A lysine on a helix marks this site on UPF0235 protein SAMN05421760_101452, from Gammaproteobacteria. Beside it lie a hydrophobic patch and the edge of a strand.

Target: MSFYQWRGDVLTLSCHIQPKSSRNEIVGLYDDSVKIRITAPPVDGKANAHLIKILAKLFGVSKSAVTITSGESGRKKVVRIEDPGKLPELLNIERT

Starting nanobody: EVQLVESGGGLVQAGGSLRLSCVASGISSTLERAAWYRQPPGNERDWVATIVDDLLQYADSVKGRFTVSRDNAKNTLYLQMNSLEPEDTATYYCWDYDAKIWGQGTLVTVSS

Predicted complex (target, then binder):
């Protein structure tokens, strides 16, 4: 299974988030999810906001186009990205 | 018009450290989306690490030993290489994803 899926122009990502890291880093691409380290502390509001900011910039969209649809209070999160403006050199995401 | 110049290579014993630099010239906003690659003798060019804005990704073979950083004021990308192994012997190249250019490379030789 892929860590990402497309439905029309909407991209969904399955993520495992490790907060309070020394740097922002893509740790690995696994069958079901991508593991991401972020520098934000493990306080739900701050970690979520930081993840949204990183992904919005990475995919060339506004923060309002990035929504955590599952796992807002946990480390395993499902993230919805509306109409990405670009696909990054990281993650190896392809349109279907 | 954009040129990348790598430096800092040399001969080092296994277990040693080196710091490579890649200096960009010719325009003001290079190296924001950039990578390090390496080409071992007689082999193809292999990906080492990528930085996009502040997000990093490393090849499995270098995780925990190599660190990428960027100094925007100097238009310079760095690769700090620790715990070097003979298999790290290669010519190291800087790649700019926006300008789509390579540097000329800097040779790193790790002796056992």
């Amino acid at each position: 299974m892929s860590f990402y899926q497309w439905r029309g122009d909407v991209l969904t990502l399955s993520c495992h988030i490790q907060p309070k890291s020394s740097r922002n880093e893509i740790v690995g691409l696994y069958d079901d999810s991508v593991k991401i380290r972020i520098t934000a502390p493990p306080v739900d509001g701050k970690a979520n906001a930081h993840l949204i900011k990183i992904l919005a910039k990475l995919f060339g969209v506004s923060k309002s186009a990035v929504t955590i649809t599952s796992g807002e209070s946990g480390r395993k999160k499902v993230v919805r990205i509306e109409d990405p403006g670009k696909l990054p050199e990281l993650l190896n995401i392809e349109r279907t | 018009e954009v040129q990348l110049v790598e430096s800092g290579g040399g001969l080092v014993q296994a277990g040693g450290s080196l710091r490579l630099s890649c200096v960009a010239s010719g325009i003001s906003s290079t190296l924001e989306r950039a990578a390090w690659y390496r080409q071992p003798p007689g082999n193809e060019r292999d990906w080492v690490a990528t930085i996009v804005d502040d997000l990093l990704q490393y090849a499995d073979s270098v995780k925990g030993r190599f660190t990428v950083s960027r100094d925007n004021a100097k238009n310079t990308l760095y690769l700090q290489m620790n715990s070097l192994e003979p298999e790290d012997t290669a010519t190291y190249y800087c790649w700019d994803y926006d300008a789509k250019i390579w540097g000329q490379g800097t040779l790193v030789t790790v002796s056992s």

Structures and binding changes alike are computed, not measured. Numbering is sequential along each chain, and replacements are always in the binder.

Initially, CDR2 supplies most of the interface: D53 pairs with that lysine, target K57, while V52 and L55 rest against target L58 and L90.

## Step 1

Following Y58F and D98N, predicted binding is enhanced, and both enter the baseline. In CDR2, F58 lies against target E25 as the tyrosine did, while CDR3 position 98 has no lasting contact before or after. The contacts do not explain the gain.

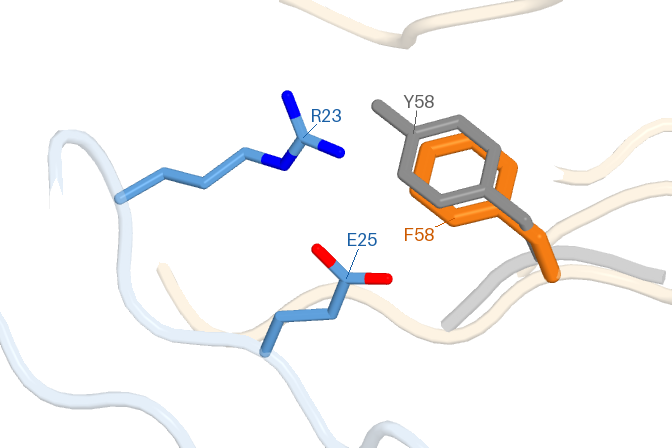
Y58F, with the old side chain gray, the new one orange, and target R23 and E25 blue. The close-ups each come from a single predicted structure, whose polar contacts are dashed; the text goes by what most predictions agree on, which may be fewer bonds.

## Step 2

If D54Y, L56G and Y97N are tested, the variant is expected to fall far behind the baseline. Binder L56 forms backbone hydrogen bonds with target N24 and I26; glycine loses them, perhaps through added flexibility. The binder sits differently, with Y54 making no stable contact and position 97 leaving target E89 for G85, K86 and L87.

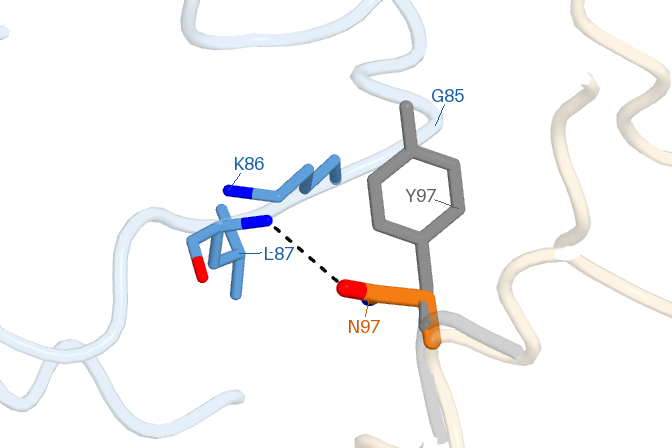
Y97N near target G85, K86 and L87, with the old binder overlaid on the new pose.

## Step 3

As a variant of the baseline, D54S with Y97F is a far weaker predicted binder. D54 had grazed target N24, and Y97 had leaned on target E89. The variant cannot be placed reliably, so the contacts leave the loss unexplained.

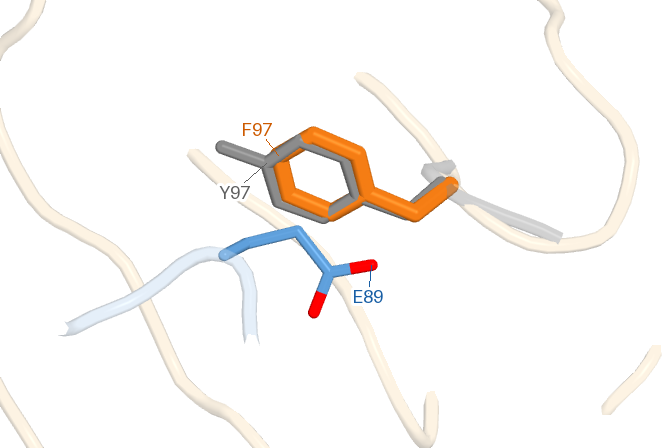
Y97F near target E89, overlaid on the baseline pose.

## Step 4

With R33N, D54L and L55Y present, the modelled hold loosens sharply, and no dependable pose emerges. Asparagine cannot keep the salt bridge from CDR1's R33 to target E89, and tyrosine may be too large for the leucine's place against target I26, L58 and L90.

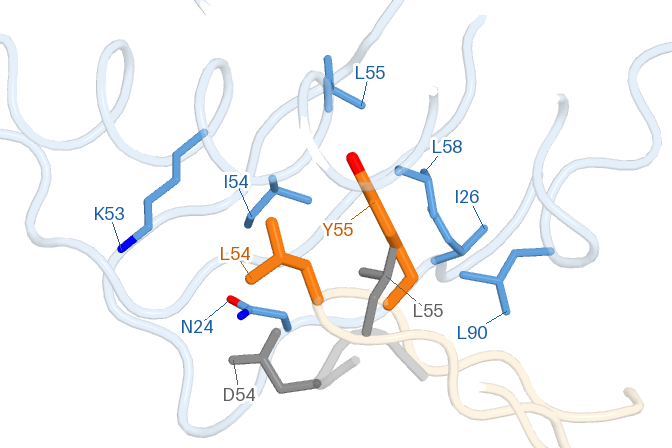
L55Y and D54L near target N24, I26, I54 and L58, overlaid on the baseline pose.

## Step 5

On this prediction, R33V, L56E and Q57N would make binding much weaker. The pose is uncertain. The charge facing target E89 is again removed, and the shorter N57 may fall short of target I26 and L90, which glutamine reached.

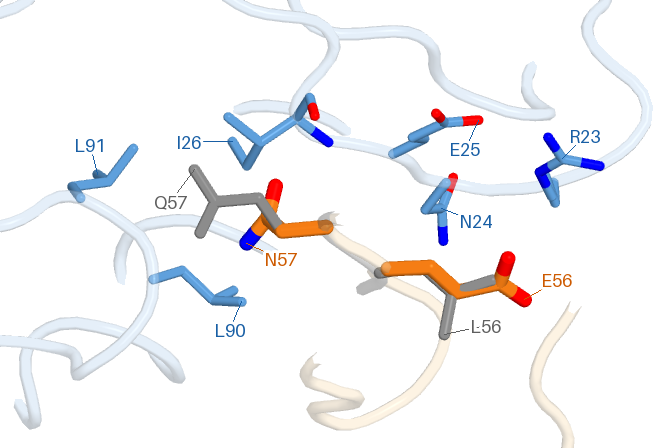
Q57N and L56E near target R23, I26 and L90, overlaid on the baseline pose.

## Step 6

In the T50S, V52I and Y97R variant, computed recognition is far poorer, with no clear placement. Binder T50 and V52 both touched target L90, so reshaping them may spoil a close hydrophobic fit.

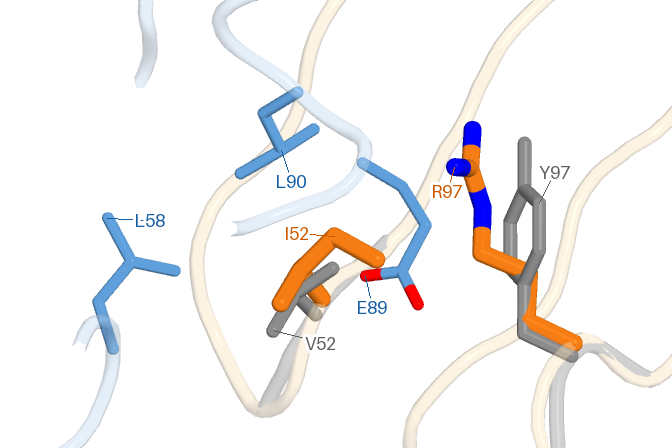
V52I and Y97R near target L58, E89 and L90, overlaid on the baseline pose.

## Step 7

Following L55S and Y97M, predicted binding is greatly reduced and the pose unresolved. Binder L55 reached from the target's strand at I26 to its helix at L58, a space that small, polar serine probably cannot fill.

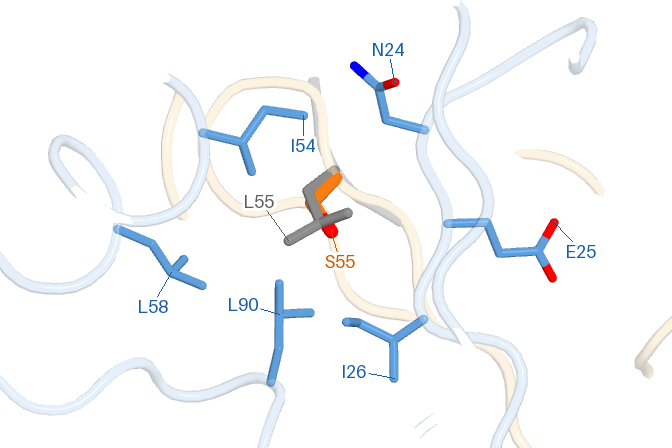
L55S near target I26, L58 and L90, overlaid on the baseline pose.

## Step 8

If R33L, L55V and Y97F are tested, they are predicted to trail the baseline badly. No trustworthy pose results. Valine stays hydrophobic but has less reach into the target's patch, and L33 offers target E89 no charge.

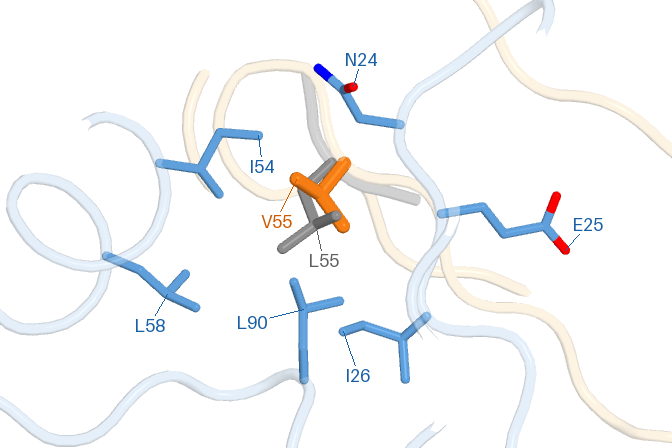
L55V near target I26, L58 and L90, overlaid on the baseline pose.

## Step 9

As a variant of the baseline, V52P with F58W is expected to bind much more weakly. Its placement is doubtful. Proline may distort CDR2 where valine met target L58 and L90, and tryptophan adds bulk beside target E25.

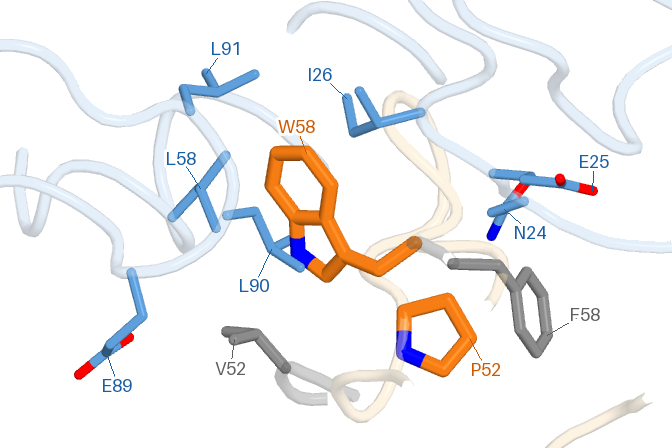
V52P and F58W near target E25, L58 and L90, overlaid on the baseline pose.

## Step 10

With D53M, F58W and Y97T present, the predicted hold is far looser, without a settled pose. Methionine cannot supply the salt bridge to target K57, and threonine removes the ring that lay against target E89. Either could contribute.

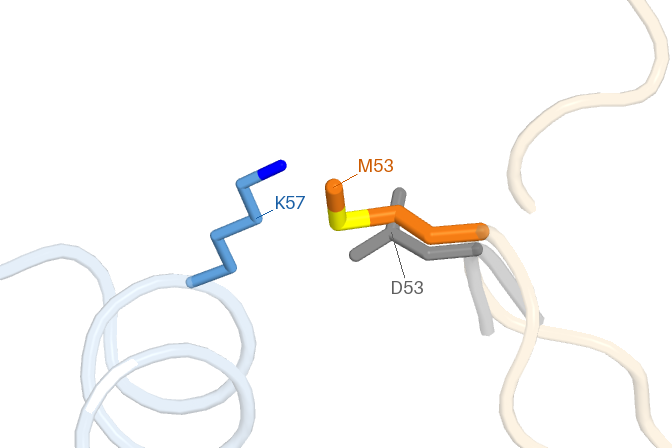
D53M beside target K57.

## Step 11

On this prediction, E32D, R33Y and Q57M would make binding stronger, and all three join the baseline. In CDR1, previously unengaged position 32 forms a salt bridge with target K57. Position 33 gives up target E89 to lie against K57, L58 and K86, hydrogen bonding to the L58 backbone. Binder M57 loses glutamine's hydrogen bond to target L90 but touches L58 as well as I26 and L90, a greasy surface that plausibly suits methionine.

The pose shifts: framework Y37 and W47 reach target E89, and W47 takes over target L90 from binder T50 and V52. Binder L55 leaves target L58. No single replacement can be credited.

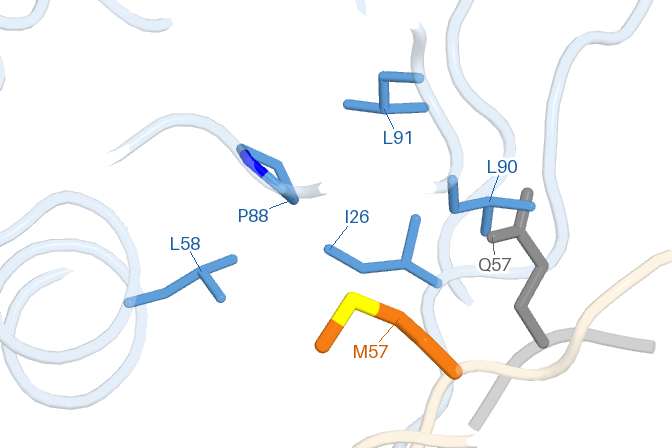
Q57M among target I26, L58, P88 and L90.

## Step 12

In the D54Y and L55N variant, modelled recognition is much poorer and the pose unreliable. In the new baseline, D54 hydrogen bonds to target N24 and H50, and L55 nestles against target I26 and I54. A bulky ring and a polar amide seem ill suited to those respective jobs.

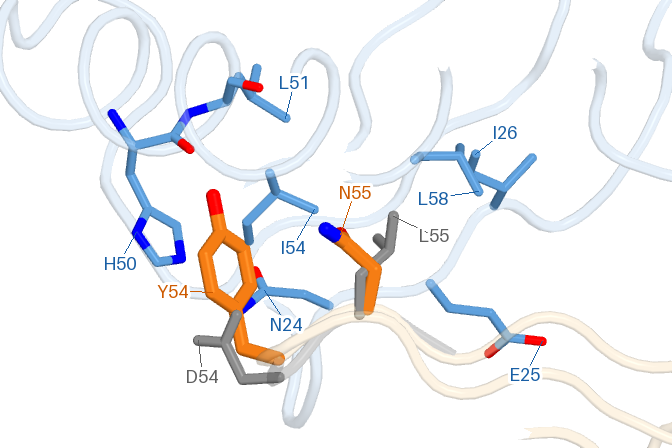
L55N and D54Y near target N24, I26, H50 and I54, overlaid on the baseline pose.

## Step 13

Following V52L, F58L and Y97M, computed binding drops steeply, with no convincing placement. Binder V52 fitted against the target helix at I54, K57 and L58, where leucine may crowd. The ring beside target E25 also goes.

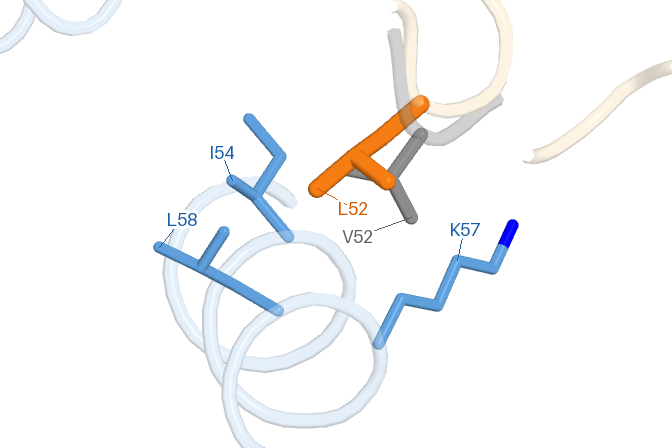
V52L beside target I54, K57 and L58.

## Step 14

If L55I and Y97L are tested, they are expected to land far behind the baseline. The pose is again unclear. Since Y97 only brushed target K86 and E89, altered branching at the closely packed position 55 is the likelier cause, though it is not isolated.

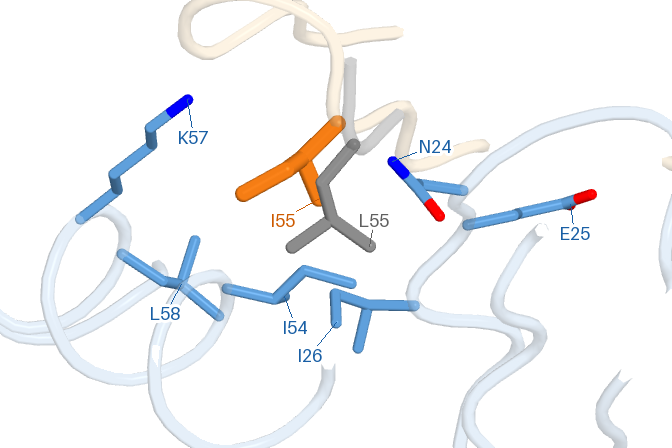
L55I among target N24, I26, I54 and L58.

## Step 15

As a variant of the baseline, D53E with F58W and Y97R is a much weaker predicted binder. R97 gains a salt bridge to target E89, and W58 still meets target E25. However, E53 only touches target K57, and binder D32 also loses its bridge to that lysine. Those losses may outweigh the new pairing.

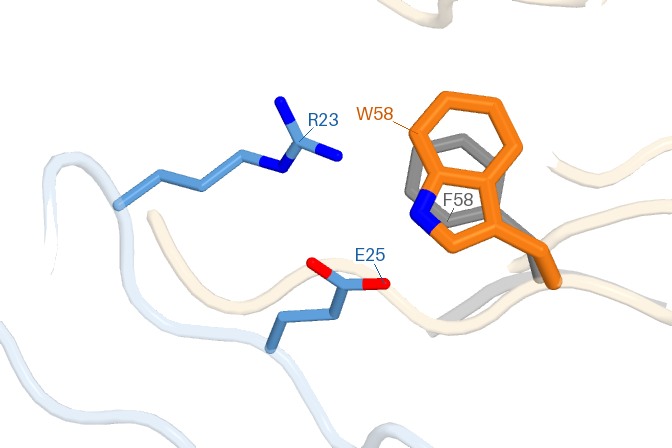
F58W beside target R23 and E25.

## Step 16

With Y97D and A99K present, the modelled hold tightens, and both enter the baseline. D97 turns a glancing contact into a salt bridge with target K86, a plausible source of the gain, although K99 could help without steadily touching the target. Binder L55 regains target L58, while Y33, D54 and F58 lose target K57, H50 and E25, respectively.

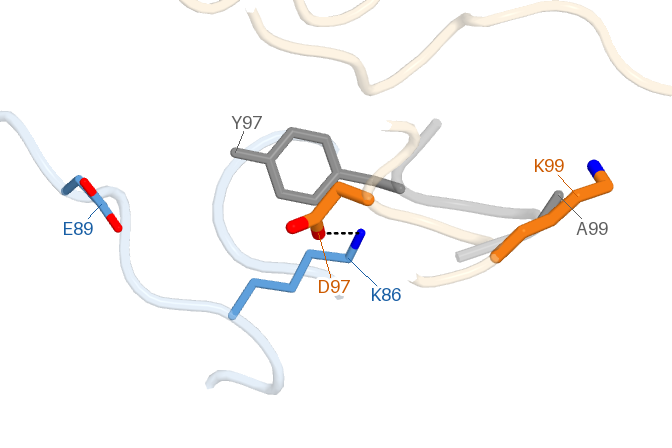
Y97D and A99K with target K86 and E89.

## Step 17

On this prediction, L56A and D97E would make binding weaker, so the baseline stays. E97 keeps the bridge to target K86. A56 keeps the backbone bonds but loses leucine's contact with target R23, which may explain the decline. Elsewhere, the contact changes at binder positions 33, 54, 55 and 58 from step 16 reverse.

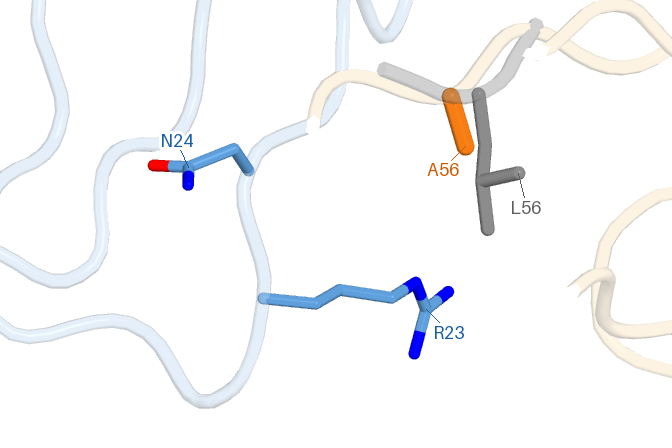
L56A beside target R23 and N24.

## The resulting design

The best design comes from step 16 and carries E32D, R33Y, Q57M, Y58F, Y97D, D98N and A99K. It is predicted to bind far better than the start, with a confidently modelled interface.

Final sequence: EVQLVESGGGLVQAGGSLRLSCVASGISSTLDYAAWYRQPPGNERDWVATIVDDLLMFADSVKGRFTVSRDNAKNTLYLQMNSLEPEDTATYYCWDDNKKIWGQGTLVTVSS

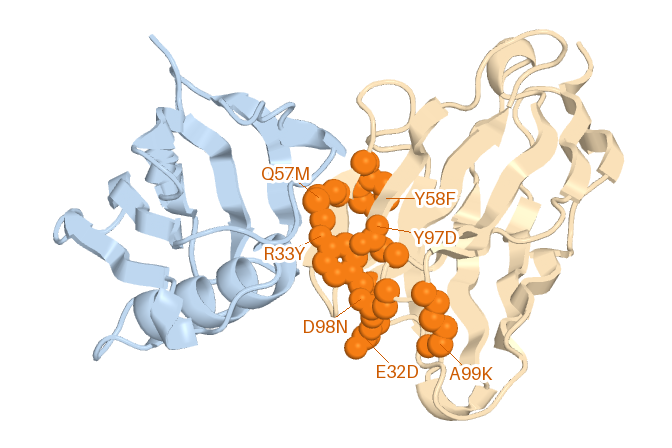
The final complex, with the target pale blue, the binder pale orange and side chains changed from the start as orange spheres.

## What this target wants

The predictions favor a hydrophobic centre: binder L55 and M57 against target I26 and L58, flanked by aromatic Y33 on target L58 and W47 on target L90. Binder L56 pairs its backbone with target N24 and I26 while its side chain covers target R23.

Around that centre, they favor short acids facing lysines: D32 and D53 at target K57, and D97 at target K86. Binder Y37, D54, K63 and N98 add hydrogen bonds to target E89, N24, V27 and K86, respectively.

They disfavor tryptophan at binder position 58 and disturbing the CDR2 stretch from V52 to L56. Every variant altering that stretch fares worse, even with conservative replacements, although each also carries other changes.